The binder, a nanobody, covered a mixed surface on the glutathione-dependent formaldehyde-activating protein (GFA) from Pseudomonadota: aromatic and aliphatic side chains on strands, bordered by arginines and by short helices bearing glutamates. All structures and outcomes here were predicted by computation, and none was checked at the bench.

Target sequence: MTILKGSCHCGNIQFEVHTGLRDIVKCNCSLCSRKNALMAQAEPEEFVLVSGEDSLGLYQWNTGVARHYFCKNCGIYTHHWRRSKPCFAYNVACIEGVDKDNITEFTQVDGRSFSVTKED

Starting nanobody: EVQLVESGGGLVQAGGSLRLFCAASGFTVSDYWMAWLRQAPGKRREWVALIESDGETFYAKSVKDRFTISRDNAKNTVSLQMNSLKPEDTAIYFCAKANYAGPLGFASWGQGTQVTVSS

Predicted starting complex, target first:
Amino acid sequence: MTILKGSCHCGNIQFEVHTGLRDIVKCNCSLCSRKNALMAQAEPEEFVLVSGEDSLGLYQWNTGVARHYFCKNCGIYTHHWRRSKPCFAYNVACIEGVDKDNITEFTQVDGRSFSVTKED
Amino acid sequence: EVQLVESGGGLVQAGGSLRLFCAASGFTVSDYWMAWLRQAPGKRREWVALIESDGETFYAKSVKDRFTISRDNAKNTVSLQMNSLKPEDTAIYFCAKANYAGPLGFASWGQGTQVTVSS
């Protein structure tokens, strides 16, 4: 069983992912283009927040399909919950021991084309 | 003290139905995400159904349209109605509470109730 450890920059948010990196995507919607992150996927039972709930900020826009979480102290986007699948996605750059600059296999997702009320 | 007690499991023929119940104490079920998970022999635990604190429900693809999660806030219980059961639904079923109020992972679960579906 693979367990990945993730954190924001200040360490307030600590989480685990109980699977290996898979289904890595980069989306071009207006939010995703600004956060500029590679996101890996996890099933509901595979993502566990270890600590730092009080430091989590929540952002929702458009239809609210995704619940976007970031650290209120250091600003790092850590993960989101996508209700439509459903699944978790998490910022690969938050994972210990992963060199995100060496990740060359990911899917480009056209989030602009699926937005109903402005970029989802 | 948080406690989750599952019940309602048993042996049923394929195509049949069962309803599972989860009695919760030490917390209010409507304040948290609640889920049903299952574990078949030799397999890892997997999610089955989820109800968010706002009442929205979600299902694993393998059980969608056959299973229904619901809760009774007055009794502080969560239930899983399972219809059109298949042998591959055989597993120990667990009721789970999210660590925190939201989609932040599940860390508390009961001891489980066995569901066995015969062909």
């Amino acid at each position: 069983m693979t367990i990945l450890k993730g954190s924001c920059h200040c360490g307030n948010i600590q989480f685990e992912v109980h699977t290996g990196l898979r289904d890595i995507v980069k989306c071009n919607c207006s939010l995703c283009s600004r956060k500029n992150a590679l996101m890996a996927q996890a099933e509901p039972e595979e993502f566990v927040l270890v600590s730092g709930e009080d430091s989590l900020g929540l952002y929702q826009w458009n239809t609210g399909v995704a619940r976007h979480y970031f650290c209120k102290n250091c600003g790092i986007y850590t993960h989101h919950w996508r209700r439509s699948k459903p699944c978790f996605a998490y910022n690969v750059a938050c994972i210990e021991g992963v060199d995100k600059d060496n990740i060359t296999e990911f899917t480009q997702v056209d989030g602009r084309s699926f937005s109903v009320t402005k970029e989802d | 003290e948080v406690q989750l007690v599952e019940s309602g499991g048993g042996l049923v023929q394929a195509g049949g139905s069962l309803r599972l119940f989860c009695a919760a104490s030490g917390f209010t079920v409507s304040d948290y995400w609640m889920a049903w998970l299952r574990q078949a022999p030799g397999k890892r635990r997997e999610w089955v159904a989820l109800i968010e604190s706002d009442g929205e429900t979600f299902y694993a693809k393998s059980v969608k349209d056959r299973f229904t999660i619901s809760r009774d806030n007055a009794k502080n219980t969560v239930s899983l109605q399972m219809n059109s059961l298949k042998p591959e639904d055989t597993a120990i079923y667990f009721c789970a509470k999210a660590n925190y109020a939201g989609p932040l992972g599940f860390a508390s679960w009961g001891q489980g109730t066995q569901v066995t579906v015969s062909s």

Numbering runs sequentially along each chain, without an antibody scheme. At the start, the binder's CDR2 faced target Arg67, Trp81 and Arg83, its CDR3 lay across target Leu49, Tyr69 and Phe88, and its framework Trp47 met target Glu43 to Glu45.

## Trial 1: positions 50 and 106

Glutamate in place of Leu50, with leucine in place of Phe106, decreased predicted affinity. Leu50 had rested against target Trp81, while Phe106 only grazed target Pro44. The variant could not be placed reliably, so a penalty for putting charge against the tryptophan is only a plausible explanation.

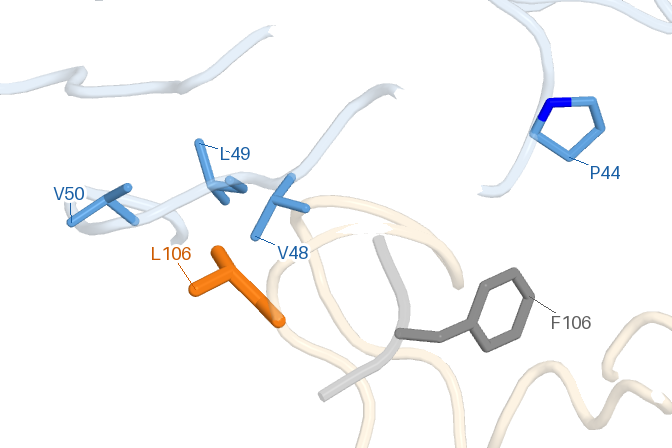
Leucine (new, orange) in place of Phe106 (old, gray), overlaid on the earlier pose, with target Pro44, Val48, Leu49 and Val50 in blue. Throughout, dashed lines are the polar contacts of just the one model drawn; only those that persist from model to model count as bonds in the text.

## Trial 2: positions 56 and 103

With tyrosine in place of Glu56 and glycine in place of Pro103, predicted affinity increased greatly, and both changes were kept. Tyr56 lay against target Arg83, as the glutamate had. Gly103 gave up proline's contacts with target Tyr69, Trp81 and Phe88, and the salt bridges to target Arg67 disappeared. However, binder Tyr100 gained a hydrogen bond to the backbone of target Val50, and binder Leu104 reached target Tyr69. A ring against arginine, a more flexible CDR3, or both may have helped.

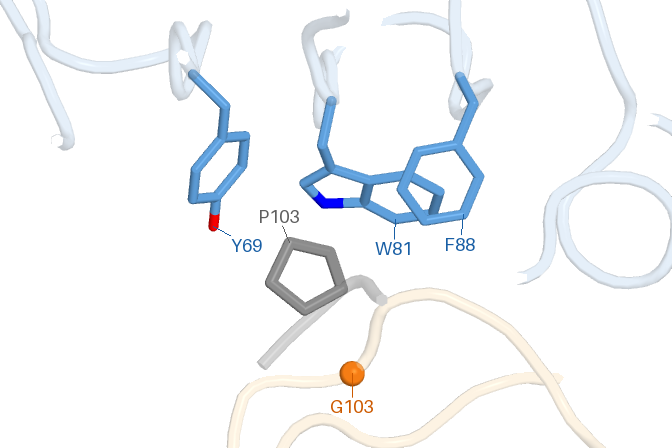
Glycine in place of Pro103, with target Tyr69, Trp81 and Phe88.

## Trial 3: positions 58 and 100

Serine in place of Phe58 and proline in place of Tyr100 increased predicted affinity, giving the best design so far. Ser58 kept only target Pro86, letting go of Trp81 and Arg83, while position 100 left target Leu49, Val50 and Glu53 for Arg67. The pose shifted: binder Leu104 left target Leu49 and Tyr69, while binder Asn99 and the Ala101 backbone gained hydrogen bonds to target Glu53 and His79, respectively. The benefit may have come from this reseating as a whole.

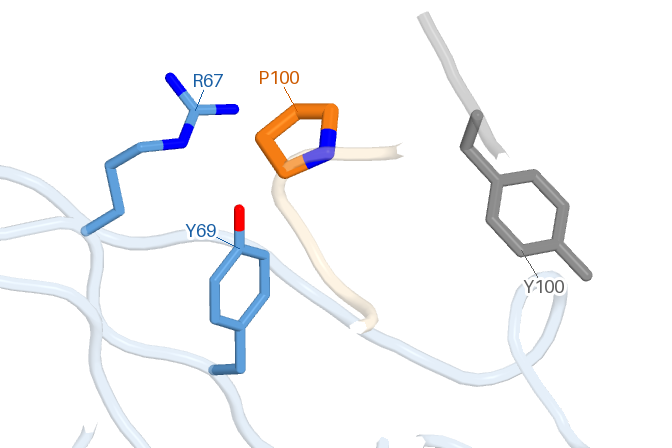
Proline in place of Tyr100, the old binder overlaid on the new pose, with target Arg67 and Tyr69.

## Trial 4: positions 56 and 105

Leucine in place of Tyr56 and tyrosine in place of Gly105 lowered predicted affinity. Leu56 still met target Arg83, and Tyr105 reached target His18 and Val48, where glycine's contacts had been faint. Binder Asp54, though, lost its salt bridge to that arginine, perhaps outweighing the added contact.

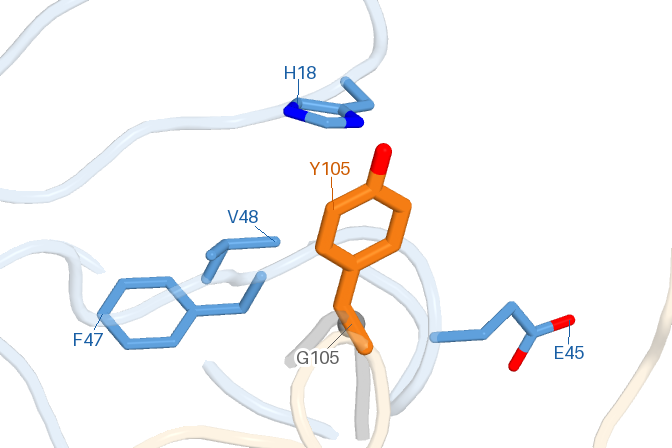
Tyrosine in place of Gly105, with target His18, Glu45, Phe47 and Val48.

## Trial 5: positions 52 and 59

With tyrosine in place of Glu52 and leucine in place of Tyr59, predicted affinity fell. Tyr52 preserved the hydrogen bond to target Trp81 but could not replace the salt bridge to Arg83, and binder Leu104 lost its backbone bond to target Pro44. Position 59 had hardly engaged the target, so the missing charge is a likely, though unisolated, cause.

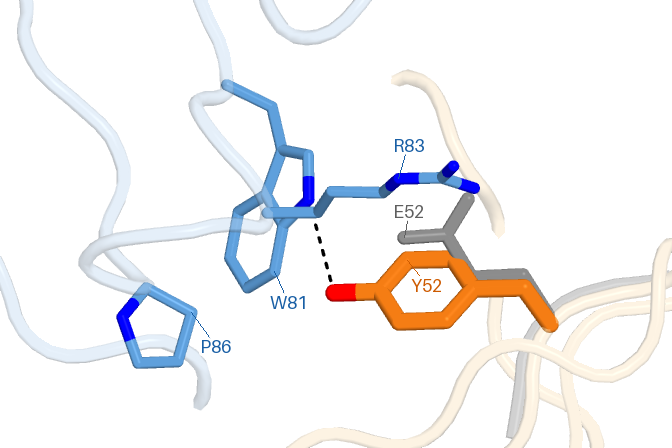
Tyrosine in place of Glu52, with target Trp81, Arg83 and Pro86.

## Trial 6: positions 56 and 101

Aspartate in place of Tyr56 and histidine in place of Ala101 brought a decrease in predicted affinity. Asp56 formed a salt bridge to target Arg83, but binder Asp54 lost its own. His101 added contacts with target Glu53 and Leu56 and a hydrogen bond to Tyr69, while binder Pro100 left target Arg67. The new interactions apparently did not repay those displaced.

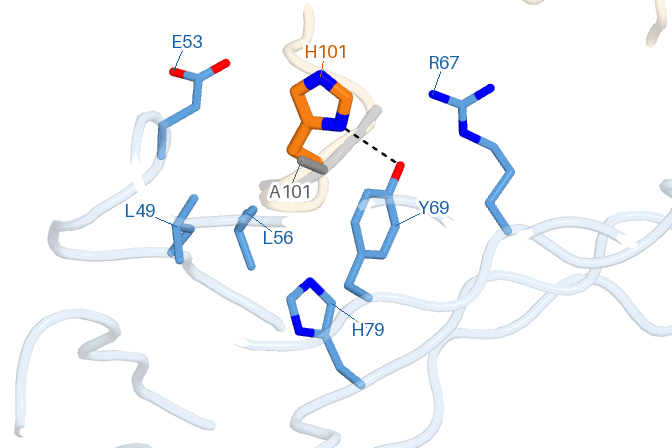
Histidine in place of Ala101, with target Glu53, Leu56, Tyr69 and His79.

## Trial 7: positions 102 and 104

Isoleucine went in place of Gly102 and tyrosine in place of Leu104, and predicted affinity decreased. Ile102 kept the backbone bond to target Leu49 and added contact there and at Glu53. Tyr104 stayed against target Pro44 and Glu45 but lost the backbone bond to Pro44. Hydrogen bonds to target Glu43 and Trp81 also went, suggesting that the bulk disturbed the fit.

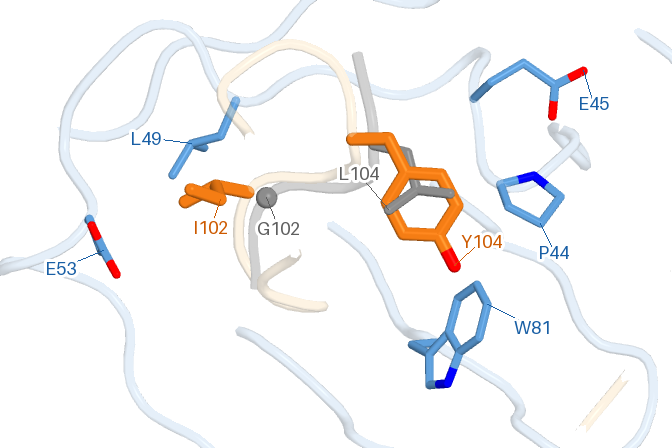
Tyrosine in place of Leu104 and isoleucine in place of Gly102, with target Pro44, Glu45, Leu49 and Glu53.

## Trial 8: positions 56 and 100

Phenylalanine in place of Tyr56 and glycine in place of Pro100 left predicted affinity about the same, and neither was kept. Phe56 still lay against target Arg83, while Gly100 lost proline's contact with target Arg67. Unless the effects cancelled, neither the hydroxyl nor the proline ring mattered much.

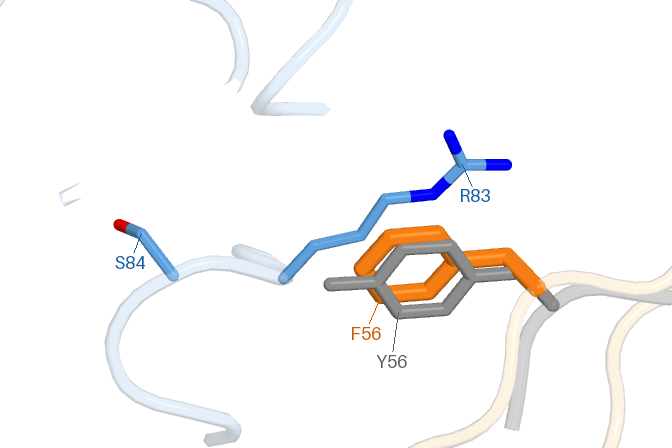
Phenylalanine in place of Tyr56, with target Arg83 and Ser84.

## Trial 9: position 102

With alanine in place of Gly102, predicted affinity was essentially unchanged, so glycine stayed. The backbone bond to target Leu49 survived, and the new methyl touched that residue without evident benefit.

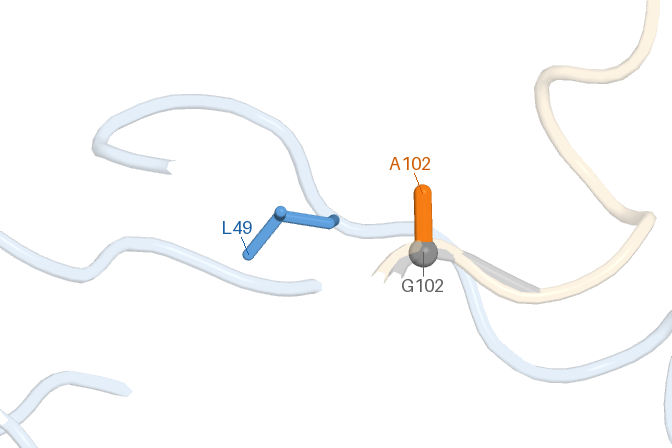
Alanine in place of Gly102, with target Leu49.

## Trial 10: position 104

Aspartate in place of Leu104 decreased predicted affinity sharply. Leucine had lain against target Pro44 and Glu45, its backbone bonded to the proline. No dependable pose emerged for the variant, but a carboxylate would probably sacrifice nonpolar contact and repel the glutamate.

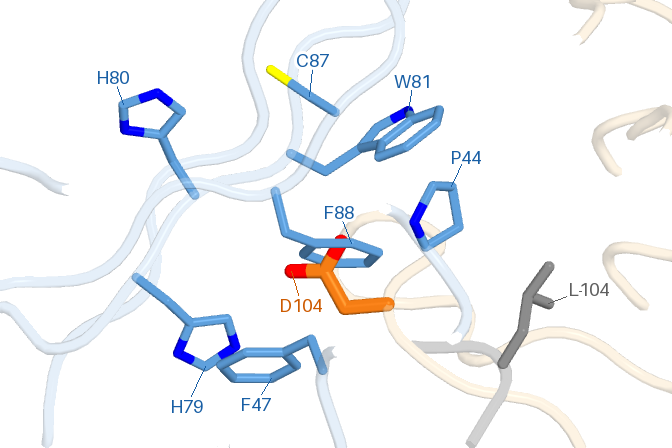
Aspartate in place of Leu104, overlaid on the earlier pose, with target Pro44, Phe47, Trp81 and Phe88.

## Trial 11: position 106

Glycine in place of Phe106 raised predicted affinity and was carried forward. The ring had leaned on target Val48, whereas glycine only brushed Phe47 and Val48. Those contacts do not explain the gain; the loop may have settled more easily without the ring.

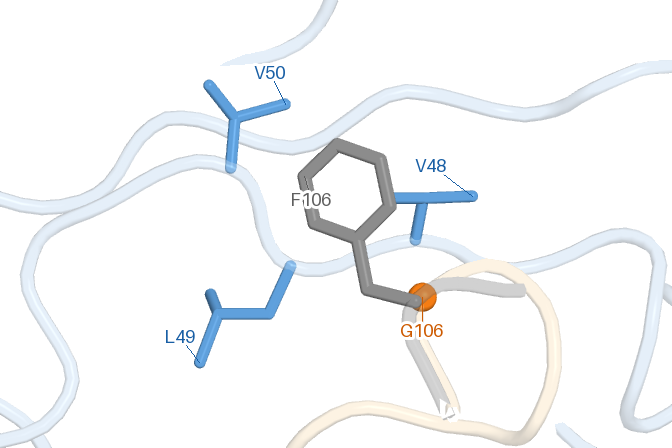
Glycine in place of Phe106, with target Val48, Leu49 and Val50.

## Trial 12: positions 101 and 102

Phenylalanine in place of Ala101, together with valine in place of Gly102, caused a large decrease in predicted affinity from the best design so far. Phe101 touched target Glu53, Leu56 and Tyr69, and Val102 touched target Leu49. Yet the backbone hydrogen bonds from these positions to target Tyr69, His79 and Leu49 vanished, presumably because the larger side chains held the loop away.

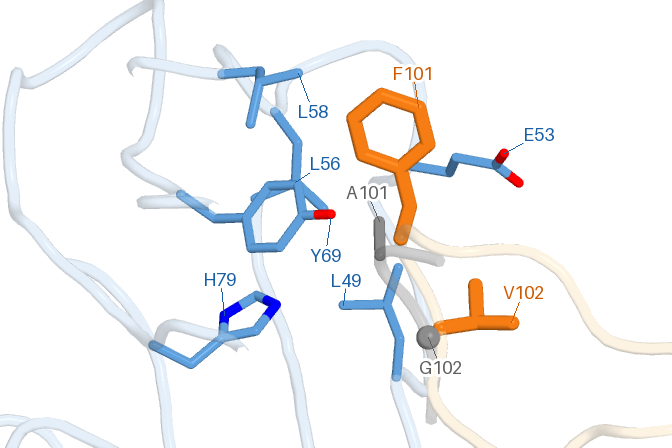
Phenylalanine in place of Ala101 and valine in place of Gly102, with target Leu49, Glu53, Tyr69 and His79.

## Trial 13: positions 52 and 103

With glutamine in place of Glu52 and phenylalanine in place of Gly103, predicted affinity dropped. Gln52 still touched target Arg83 but lost the salt bridge and the hydrogen bond to Trp81. Phe103 pressed against target Pro44, Glu45 and Phe88, while neighbouring backbone bonds to target Leu49 and Pro44 broke. Either change could have been responsible.

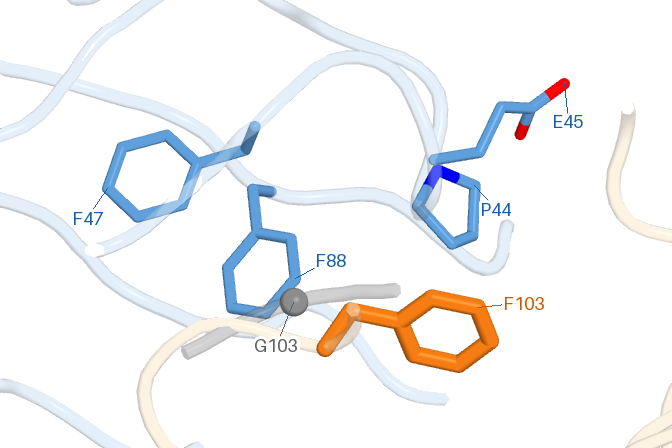
Phenylalanine in place of Gly103, with target Pro44, Glu45, Phe47 and Phe88.

## Trial 14: positions 56 and 103

Tryptophan in place of Tyr56 and isoleucine in place of Gly103 reduced predicted affinity. Trp56 added a hydrogen bond to the backbone of target Arg83, and Ile103 reached target Trp81 and Phe88. Binder Trp33 lost Phe88, however, and binder Trp47 lost its hydrogen bonds to target Glu43 and Glu45, which again suggests crowding at 103.

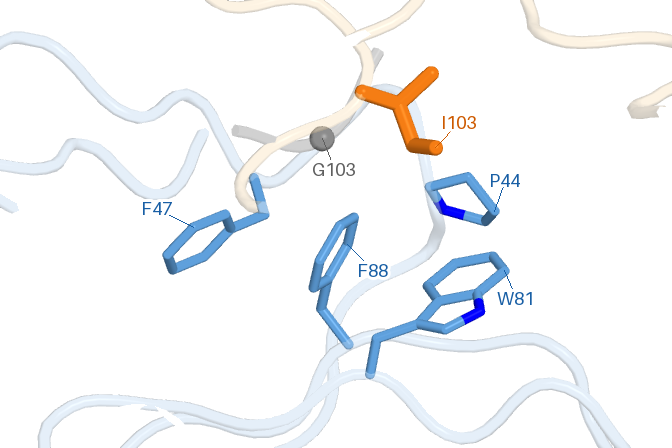
Isoleucine in place of Gly103, with target Pro44, Phe47, Trp81 and Phe88.

## Trial 15: positions 56 and 58

Glycine went in place of Tyr56 and asparagine in place of Ser58, and predicted affinity declined. Asn58 kept target Pro86 and bonded to the backbone of Arg83, but Gly56 scarcely reached that arginine. Losing the ring probably cost more than the bond returned.

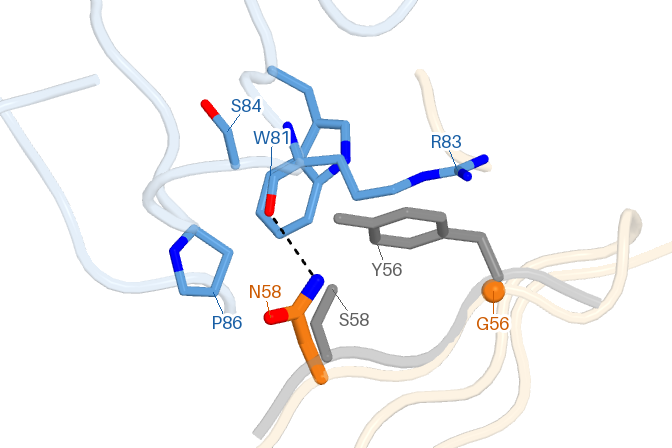
Asparagine in place of Ser58 and glycine in place of Tyr56, with target Trp81, Arg83, Ser84 and Pro86.

## Trial 16: position 56

Isoleucine in place of Tyr56, on its own, decreased predicted affinity. Both side chains contacted target Arg83, so the difference plausibly reflected the attraction between a flat aromatic face and the arginine's positive charge.

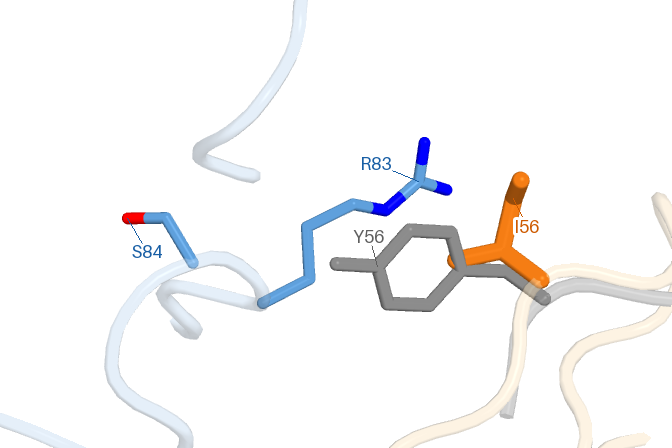
Isoleucine in place of Tyr56, with target Arg83 and Ser84.

## What the target wants

The best design overall came from trial 11, with predicted affinity far above the start and a confidently modelled interface. It carried Tyr56, Ser58, Pro100, Gly103 and Gly106.

Final nanobody: EVQLVESGGGLVQAGGSLRLFCAASGFTVSDYWMAWLRQAPGKRREWVALIESDGYTSYAKSVKDRFTISRDNAKNTVSLQMNSLKPEDTAIYFCAKANPAGGLGGASWGQGTQVTVSS

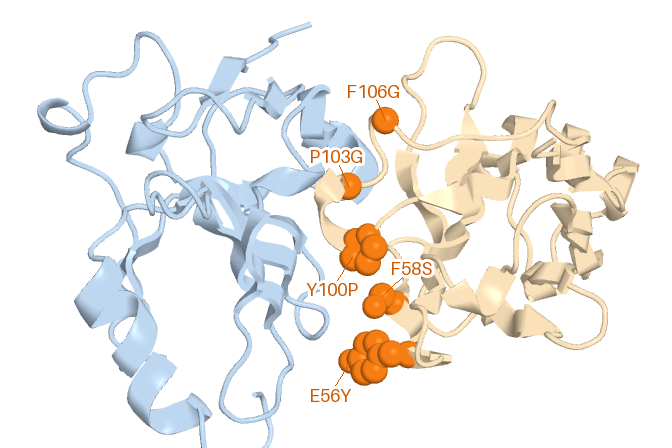
The final complex, with the target pale blue, the binder pale orange and side chains that differ from the start as orange spheres.

Around target Arg83, the predictions favor acidic residues at binder positions 52 and 54 and an aromatic ring at 56, tyrosine or probably phenylalanine. They also favor nonpolar cover for target Trp81, supplied by binder Leu50 and Trp33. Binder Trp47 held the patch around target Pro44, though neither binder tryptophan was varied.

In CDR3, the predictions favor a loop that lies close enough to bond through its backbone: binder 101 to target Tyr69 and His79, 102 to Leu49, 104 to Pro44 and 105 to Phe47. That means alanine at 101, glycine or alanine at 102, leucine at 104, and glycine at 103, 105 and 106. They argue against an acid at 104, an aliphatic residue at 56 and, on the evidence of paired changes, a neutral residue at 52 or bulk at the small loop positions, where added contact often came with the loss of existing bonds.